# Designing a nanobody against a bacterial DUF7352 domain-containing protein

Target, the DUF7352 domain-containing protein (possibly a single domain of it): MSRAVWKFVLTPKCTISMPEGAELLHVAAQGGEVCLWALVNPERPVETRRFRAFGTGHAIPAGLSLRFVGTALLAGGALVFHVFEERGQ

Starting nanobody, numbered sequentially along the chain: QVQLQESGGGLVQPGGSLRLSCAASGSISIPLLMGWYRQAPGKQRELVAAILSSGTANYADSVKGRFTISRDNAKNTVYLQMNSLKPEDTAVYYCTAREGRFSPQYWGQGTQVTVSS

Here is the predicted structure of the unmutated complex.
């Protein structure tokens, strides 16, 4: 029954398998990668969640259902990624 | 395919200097980002320095004033001048490159730098 914090490596448009009902905690750069930490119950069935990253000042396509998750500063701030979860439809 | 070829690692005494080089080859235009990360045994891989195609550089606090990153865009090559080396700088140094903000990030195989008397 214990919950745990898991780390996931993201790309700018990706799908991630997570235990069902995972709570998204934080986005940051670590080791040269954009990472997401989530609170999970490892005993739950996996589900697929989708994420998008955008740069500062870049257009975000219309018609997407996005929820902000966090911002990562890669390479000491040289590249900035604003990460969103893409919700259904 | 993009390949990164590192050179210049080795054994050096404390207070000494080394110059690392890394050339990007294959189907790649001038990379937006080139840089160096390092990993010591049992530690997380950490940023050393990164440089944009514009010449803008970022450094880890632990190397500021001692290391200088530079690049030659015509050769798709990045350099790391390491001065005043300390035993704490001992690590495998990895070259990295990214063609654009949303492009894949490529990594070299790493070159060992050992600072020891």
């Amino acid at each position: 029954m214990s919950r745990a914090v898991w780390k996931f490596v993201l790309t700018p448009k990706c799908t991630i398998s997570m235990p069902e009902g995972a709570e998204l905690l934080h986005v940051a750069a670590q080791g040269g990668e954009v990472c997401l930490w989530a609170l999970v119950n490892p005993e739950r069935p996996v589900e697929t969640r989708r994420f998008r990253a955008f740069g500062t000042g870049h257009a975000i396509p219309a018609g997407l259902s996005l929820r902000f998750v966090g911002t990562a500063l890669l390479a000491g701030g040289a590249l900035v990624f604003h990460v969103f979860e893409e919700r259904g439809q | 395919q993009v390949q990164l070829q590192e050179s210049g690692g080795g054994l050096v005494q404390p207070g000494g200097s080394l110059r690392l080089s890394c050339a990007a080859s294959g189907s790649i235009s001038i990379p937006l980002l080139m840089g160096w990360y390092r990993q010591a045994p049992g530690k997380q891989r950490e940023l050393v320095a990164a440089i944009l195609s514009s010449g803008t550089a970022n450094y880890a606090d632990s190397v500021k004033g001692r290391f200088t990153i530079s690049r030659d865009n015509a050769k798709n090559t990045v350099y790391l001048q390491m001065n005043s080396l300390k035993p704490e700088d001992t690590a495998v140094y990895y070259c990295t490159a990214r063609e654009g903000r949303f492009s894949p990030q490529y990594w070299g195989q790493g070159t060992q730098v050992t600072v020891s008397s």

Every structure and every effect on binding described here is a computational prediction, not a measurement.

## CDR3 and CDR2 at the target's strands

In trial 1, were the binder to take on Arg101Tyr, the predicted result would be an improvement in binding. Arg101, in CDR3, lies against the target's His58 and Phe81. Tyrosine keeps Phe81, adds Ala53 and Leu79, and hydrogen bonds to the backbone of the target's Gly55. These largely nonpolar strand residues probably suit a ring better than a charged side chain.

The pose also shifts. Binder Leu52 reaches target Leu79, and binder Arg98 meets target Gly32 and Leu74, while framework residues Tyr37 and Arg45 give up contacts at the target's Gly31–Gly32 loop. This variant becomes the parent sequence, on which further changes are made.

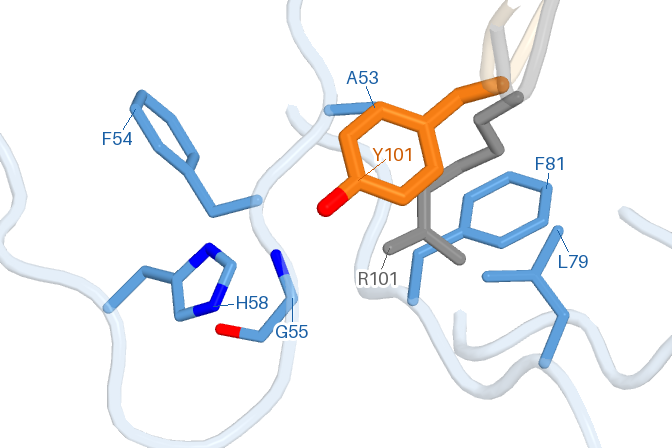
Arg101Tyr near target Ala53, Gly55, Leu79 and Phe81, with the old binder laid onto the new pose, the old side chain gray, the new one orange and target residues blue. Only one of the repeated predictions is pictured each time, with dashes for its possible hydrogen bonds; some don't hold up in repeat predictions, and the text doesn't count them.

In trial 2, for Arg98Glu/Tyr101Phe, predicted binding is far lower, and no reliable pose emerges. In the parent, CDR3 residue Arg98 hydrogen bonds to the backbone of target Gly32 and rests on Leu74. Glutamate reverses its charge and cannot donate that bond, while phenylalanine removes the hydroxyl from binder position 101. Either change could be responsible, and neither is kept.

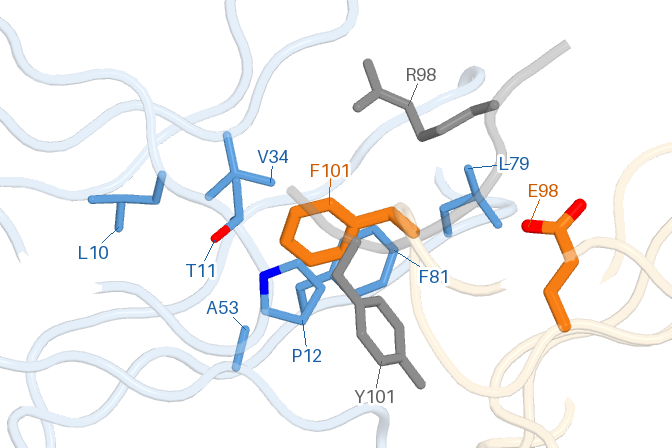
Arg98Glu/Tyr101Phe with target residues including Pro12, Ala53, Leu79 and Phe81.

In trial 3, modelled engagement of the target by the Ala50Val/Leu52Trp variant wanes sharply. Both changes enlarge CDR2 side chains. Ala50 only grazes target Ala75 and Ala78, whereas valine meets Leu79; tryptophan trades Leu52's contacts with target Ala78 and Leu79 for Phe81. The binder moves, and its Leu32, Asn58 and Arg98 lose contacts. The added bulk may displace it, so the parent stands.

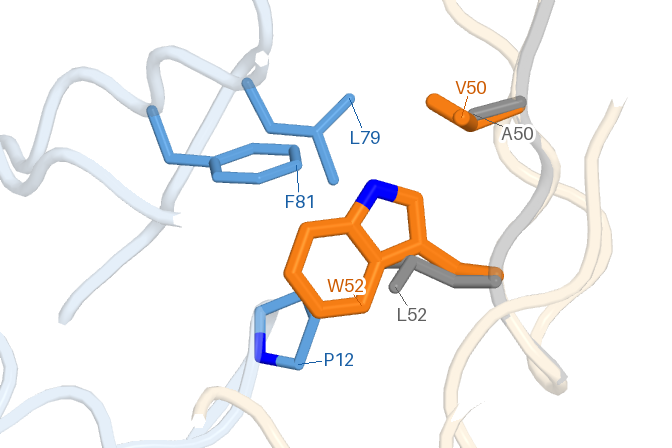
Ala50Val/Leu52Trp near target Leu79 and Phe81, with the old binder laid onto the new pose.

In trial 4, Ser103Leu/Gln105Glu, engineered into the parent sequence, is predicted to loosen binding greatly. These CDR3 residues sit at the margin of the interface, Ser103 brushing target Pro12 and Gln105 brushing target Gly32. The variant, with added bulk and a negative charge, cannot be placed with confidence and is dropped. Such light contacts do not explain so large a loss.

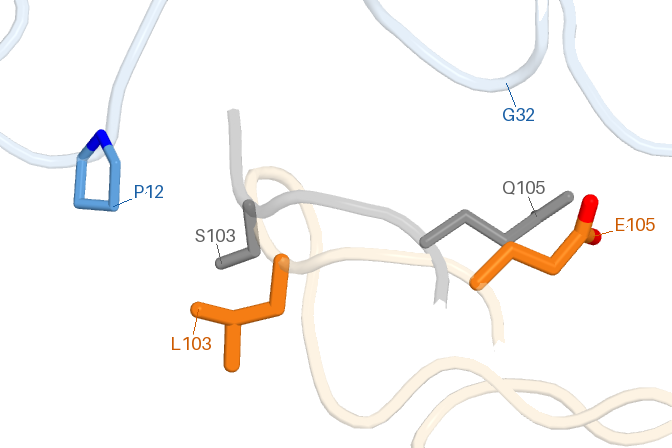
Ser103Leu/Gln105Glu with target Pro12 and Gly32.

In trial 5, the predicted verdict on Arg98Phe/Tyr101Gly is much worse, with no dependable pose. Phenylalanine cannot supply Arg98's hydrogen bond to target Gly32. Glycine removes the ring that covers target Ala53, Leu79 and Phe81, and may also make CDR3 more flexible. The two effects cannot be separated, and the parent is retained.

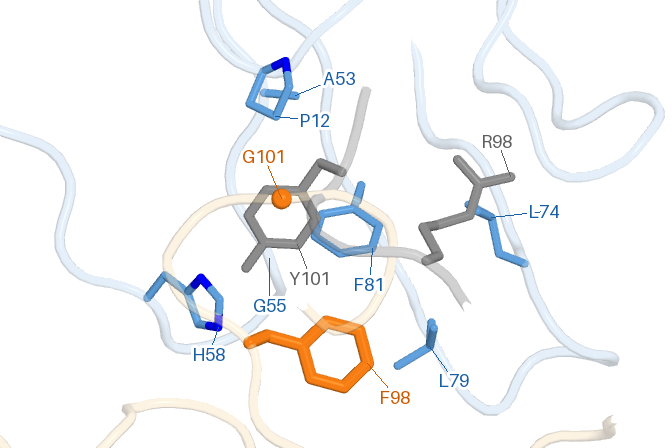
Arg98Phe/Tyr101Gly with target residues including Ala53, Leu74, Leu79 and Phe81.

## CDR1 and CDR3 around the target's Leu79 and Pro12

In trial 6, were the binder to adopt Leu33Met/Phe102Tyr, the expected result would be stronger binding. In CDR1, Leu33 touches target Ala75 and Leu79, and methionine keeps only Leu79. In CDR3, Phe102 lies among mostly nonpolar target residues, including Leu10, Cys14, Val34, Phe51 and Val83. Tyrosine occupies a different site, against target Pro12, Phe54, His58 and Phe81, and hydrogen bonds to His58 and the Gly55 backbone.

As the pose shifts, binder Tyr37 and Arg45 regain the target's Gly31–Gly32 loop, although binder Leu32, Leu52 and Asn58 lose contacts. The new hydrogen bonds plausibly favor this arrangement, but this trial alone cannot divide the credit. Both changes enter the parent sequence.

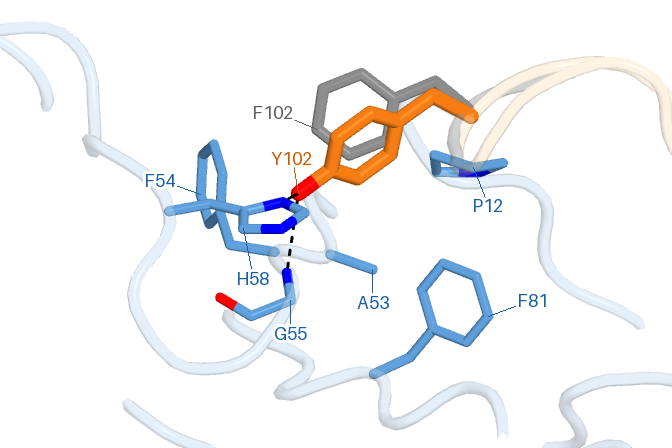
Phe102Tyr near target Pro12, Phe54, Gly55, His58 and Phe81, with the old binder laid onto the new pose.

In trial 7, for Tyr102Leu, computed binding is much lower. Leucine keeps target Pro12 but otherwise moves to Leu10, Thr11, Val34 and Ala53, and both of tyrosine's hydrogen bonds disappear. In the altered pose, binder Met33 leaves target Leu79 and binder Tyr37 leaves the glycine loop, despite new contacts by binder Leu32 and Asn58. Hydrophobicity alone appears insufficient at position 102, and tyrosine stays.

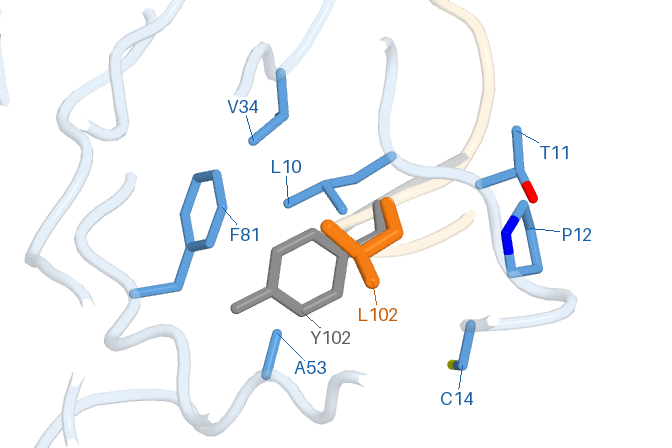
Tyr102Leu near target Leu10, Thr11, Pro12, Val34 and Ala53, with the old binder laid onto the new pose.

In trial 8, predicted engagement by the Tyr101Phe/Tyr102Leu variant falls steeply. In the current parent, Tyr101 lies against target Gly55, His58, Leu79 and Phe81 and hydrogen bonds to the Val80 backbone. Phenylalanine covers a similar surface without that bond, while Leu102 reaches only target Pro12. Since Tyr102Leu is very costly by itself, little can be concluded about Phe101. The pair is discarded.

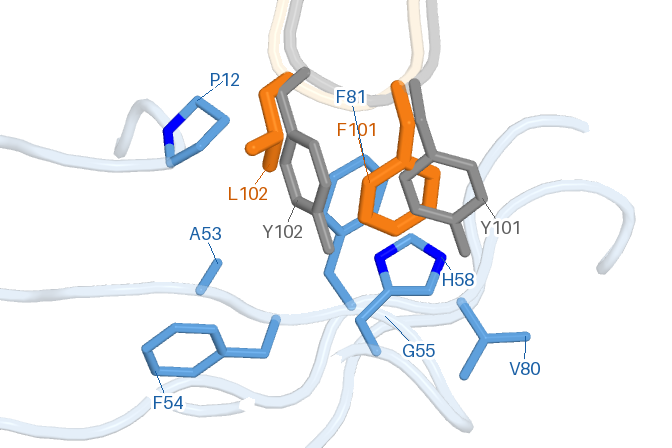
Tyr101Phe/Tyr102Leu with target residues including Pro12, Phe54, His58, Val80 and Phe81.

In trial 9, introducing Leu32Met/Tyr102Val into the parent weakens modelled binding severely. In CDR1, methionine turns Leu32's glancing contact with target Leu79 into real packing. Valine at 102, however, scarcely reaches target Pro12 and loses tyrosine's other contacts. That loss probably outweighs the small gain in CDR1, and neither change is carried forward.

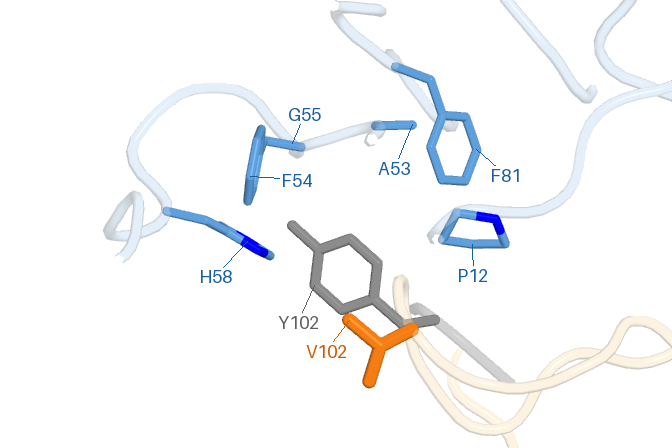
Tyr102Val with target Pro12, Phe54, His58 and Phe81.

In trial 10, the prediction for Tyr102Phe is, in a word, worse. Only a hydroxyl is removed, yet both hydrogen bonds vanish and the ring returns to the site around target Leu10, Cys14, Val34 and Val83. Binder Leu32, Leu52 and Asn58 recover contacts, while Tyr37 and Arg45 lose contacts with the target's glycine loop.

Because Met33 is still present, this trial isolates the hydroxyl, which appears to select the pose. The loss is smaller than with leucine, suggesting that the ring also has value. The parent keeps Tyr102.

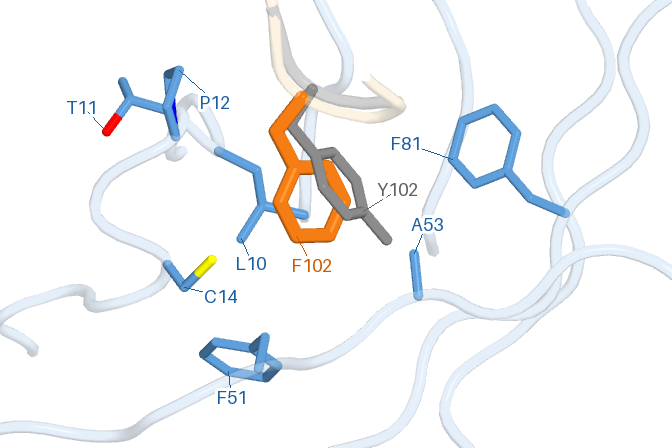
Tyr102Phe near target Leu10, Thr11, Cys14 and Ala53, with the old binder laid onto the new pose.

In trial 11, were the binder to carry Tyr102Asn, the predicted result would be a large loss of binding. No credible pose is found. Asparagine can form hydrogen bonds, but it probably lacks the reach and flat surface with which tyrosine spans target Pro12, Phe54, His58 and Phe81. The change is rejected.

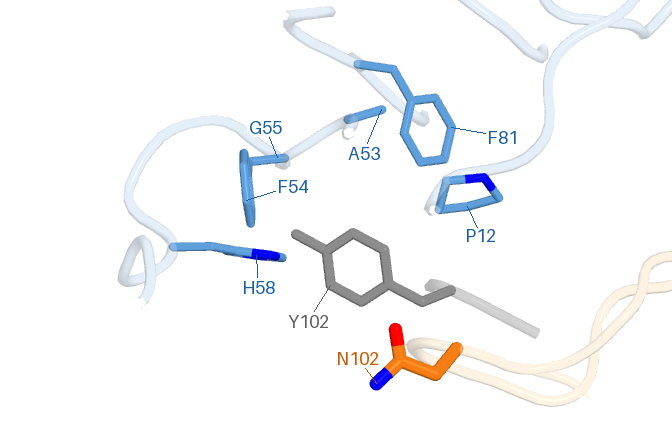
Tyr102Asn with target Pro12, Phe54, Gly55, His58 and Phe81, the variant laid onto the parent's pose.

In trial 12, for Met33Lys/Gln105Pro, expected binding is far lower and the placement is uncertain. Lysine puts a charge where Met33 rests on the target's nonpolar Leu79. Gln105 makes only marginal contact with target Gly32 and Leu74, but proline restricts the backbone and could reshape CDR3. Either might do the damage, and the parent is unchanged.

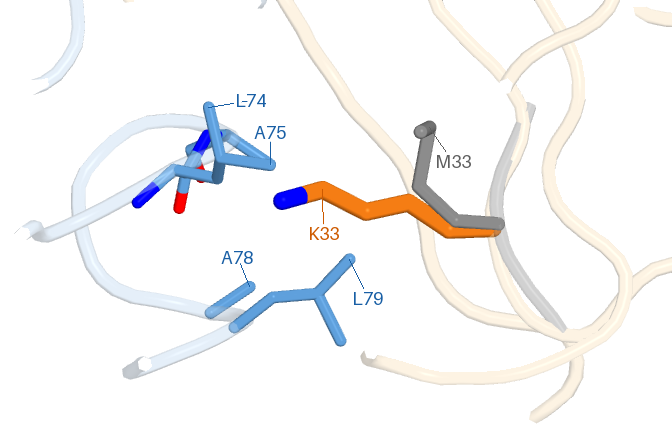
Met33Lys with target Leu74, Ala75, Ala78 and Leu79, the variant laid onto the parent's pose.

In trial 13, computed engagement by the Tyr102Val variant drops heavily. The short, branched side chain again just skims target Pro12, with no hold on Phe54, Gly55, His58 or Phe81. Valine alone is thus enough to account for a large loss like that in trial 9, and it is set aside.

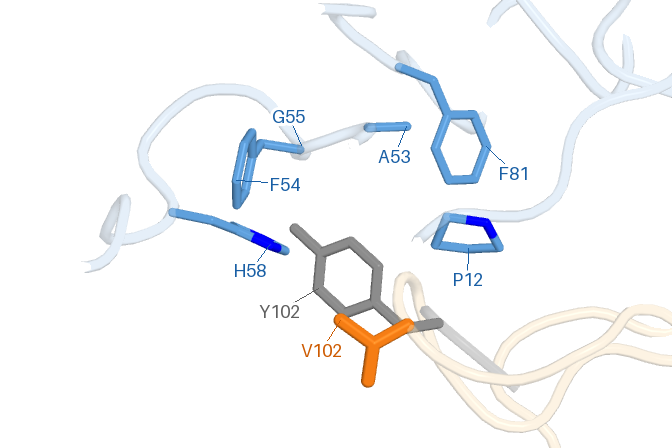
Tyr102Val beside target Pro12, Phe54, Gly55, His58 and Phe81.

## CDR2 and CDR3 around the target's Ala75 to Phe81

In trial 14, Leu52Ile/Tyr101Leu, built into the parent sequence, roughly preserves predicted binding. Isoleucine makes lighter contact with target Ala78 than Leu52 does. Leu101 keeps target Leu79 and Phe81 but gives up Gly55, His58 and the hydrogen bond to Val80. Elsewhere, binder Leu32 gains target Leu79, and binder Tyr102 loses target Phe81.

Nonpolar packing on Leu79 and Phe81 may therefore be the main job of binder position 101, at least alongside Ile52. With no clear gain, the parent remains.

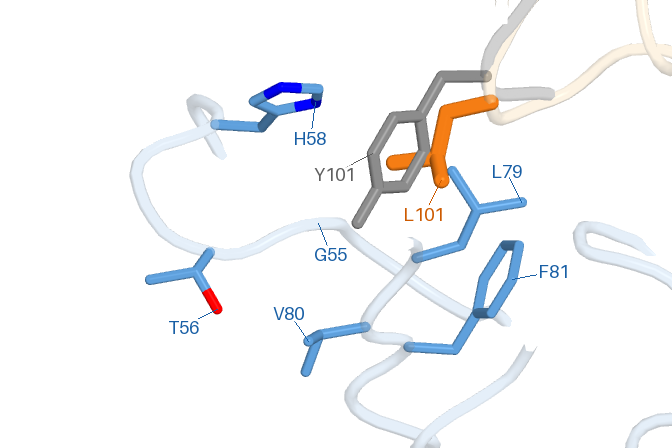
Tyr101Leu with target residues including His58, Leu79, Val80 and Phe81.

In trial 15, the computed verdict on Tyr102Ser is far worse, and no trustworthy pose results. Serine has a hydroxyl, but holds it close to the backbone, presumably too far from target Gly55 and His58. It also offers no ring to target Phe54 and Phe81. Tyrosine is retained.

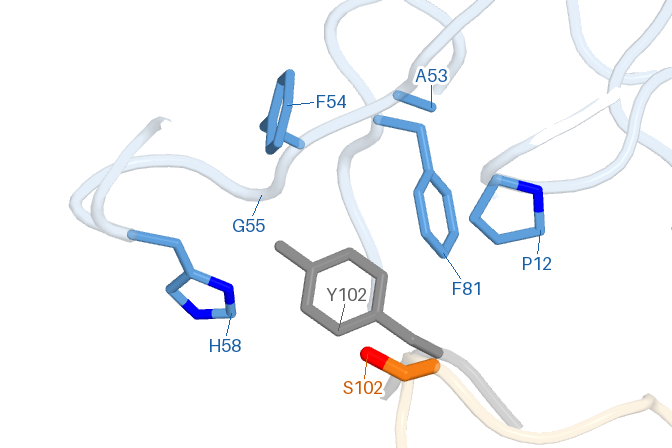
Tyr102Ser with target Pro12, Phe54, Gly55, His58 and Phe81, the variant laid onto the parent's pose.

In trial 16, were the binder to take on Ala50Leu/Tyr101Phe, predicted binding would decline greatly, leaving no well-defined pose. Ala50 already sits against target Ala75, so leucine may not fit. Phenylalanine forfeits Tyr101's hydrogen bond to target Val80, although trial 14 suggests that bond can be spared. Crowding at binder position 50 is thus a plausible but unisolated cause, and neither change is kept.

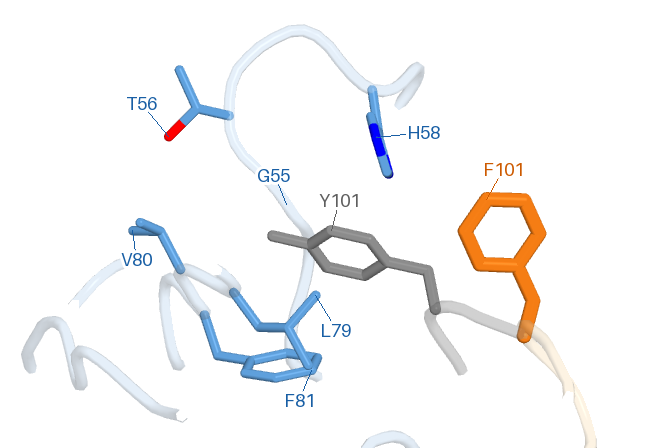
Tyr101Phe with target Gly55, His58, Leu79, Val80 and Phe81, the variant laid onto the parent's pose.

## The interface as a whole

The best design is that of trial 6, carrying Leu33Met/Arg101Tyr/Phe102Tyr. It is predicted to bind far better than the starting nanobody, although confidence in its modelled interface is only moderate.

Final sequence: QVQLQESGGGLVQPGGSLRLSCAASGSISIPLMMGWYRQAPGKQRELVAAILSSGTANYADSVKGRFTISRDNAKNTVYLQMNSLKPEDTAVYYCTAREGYYSPQYWGQGTQVTVSS

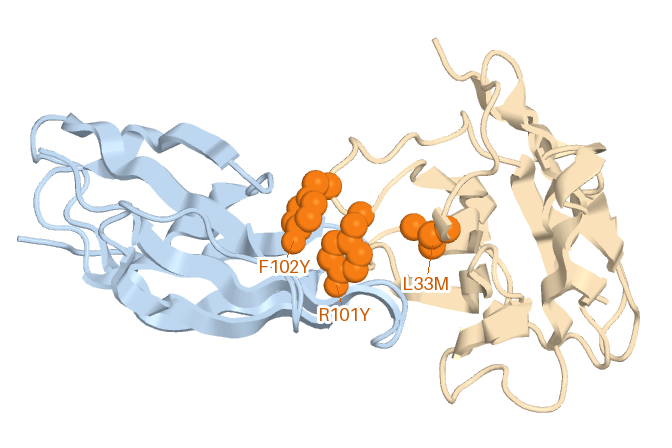
The final complex, with the target pale blue, the binder pale orange and the side chains that differ from the start as orange spheres.

The predictions favor two adjacent CDR3 residues on the target's patch around Phe54, His58, Leu79 and Phe81. Binder position 102 is best served by tyrosine, whose ring packs there and whose hydroxyl can reach polar partners at target Gly55 and His58. Phenylalanine is plainly poorer, and leucine, valine, asparagine and serine are much poorer. Binder position 101 favors a sizeable nonpolar surface against target Leu79 and Phe81: tyrosine improves on arginine, and leucine is tolerated together with Ile52.

Around this core, the modelled binder places Met33 on target Leu79, Leu47 and Ala50 on target Ala75, and Leu52 on target Ala78. Its framework residues Tyr37, Arg45 and Trp107 hold the target's Gly31–Gly32 loop, with Arg45 also forming a salt bridge to target Glu33. These framework positions were never varied.

The predictions argue most firmly against replacing binder Tyr102. More tentatively, because these changes appear only in pairs, they disfavor extra bulk at binder positions 50 and 52, a charge at 33, glycine at 101, and replacing Arg98, Ser103 or Gln105.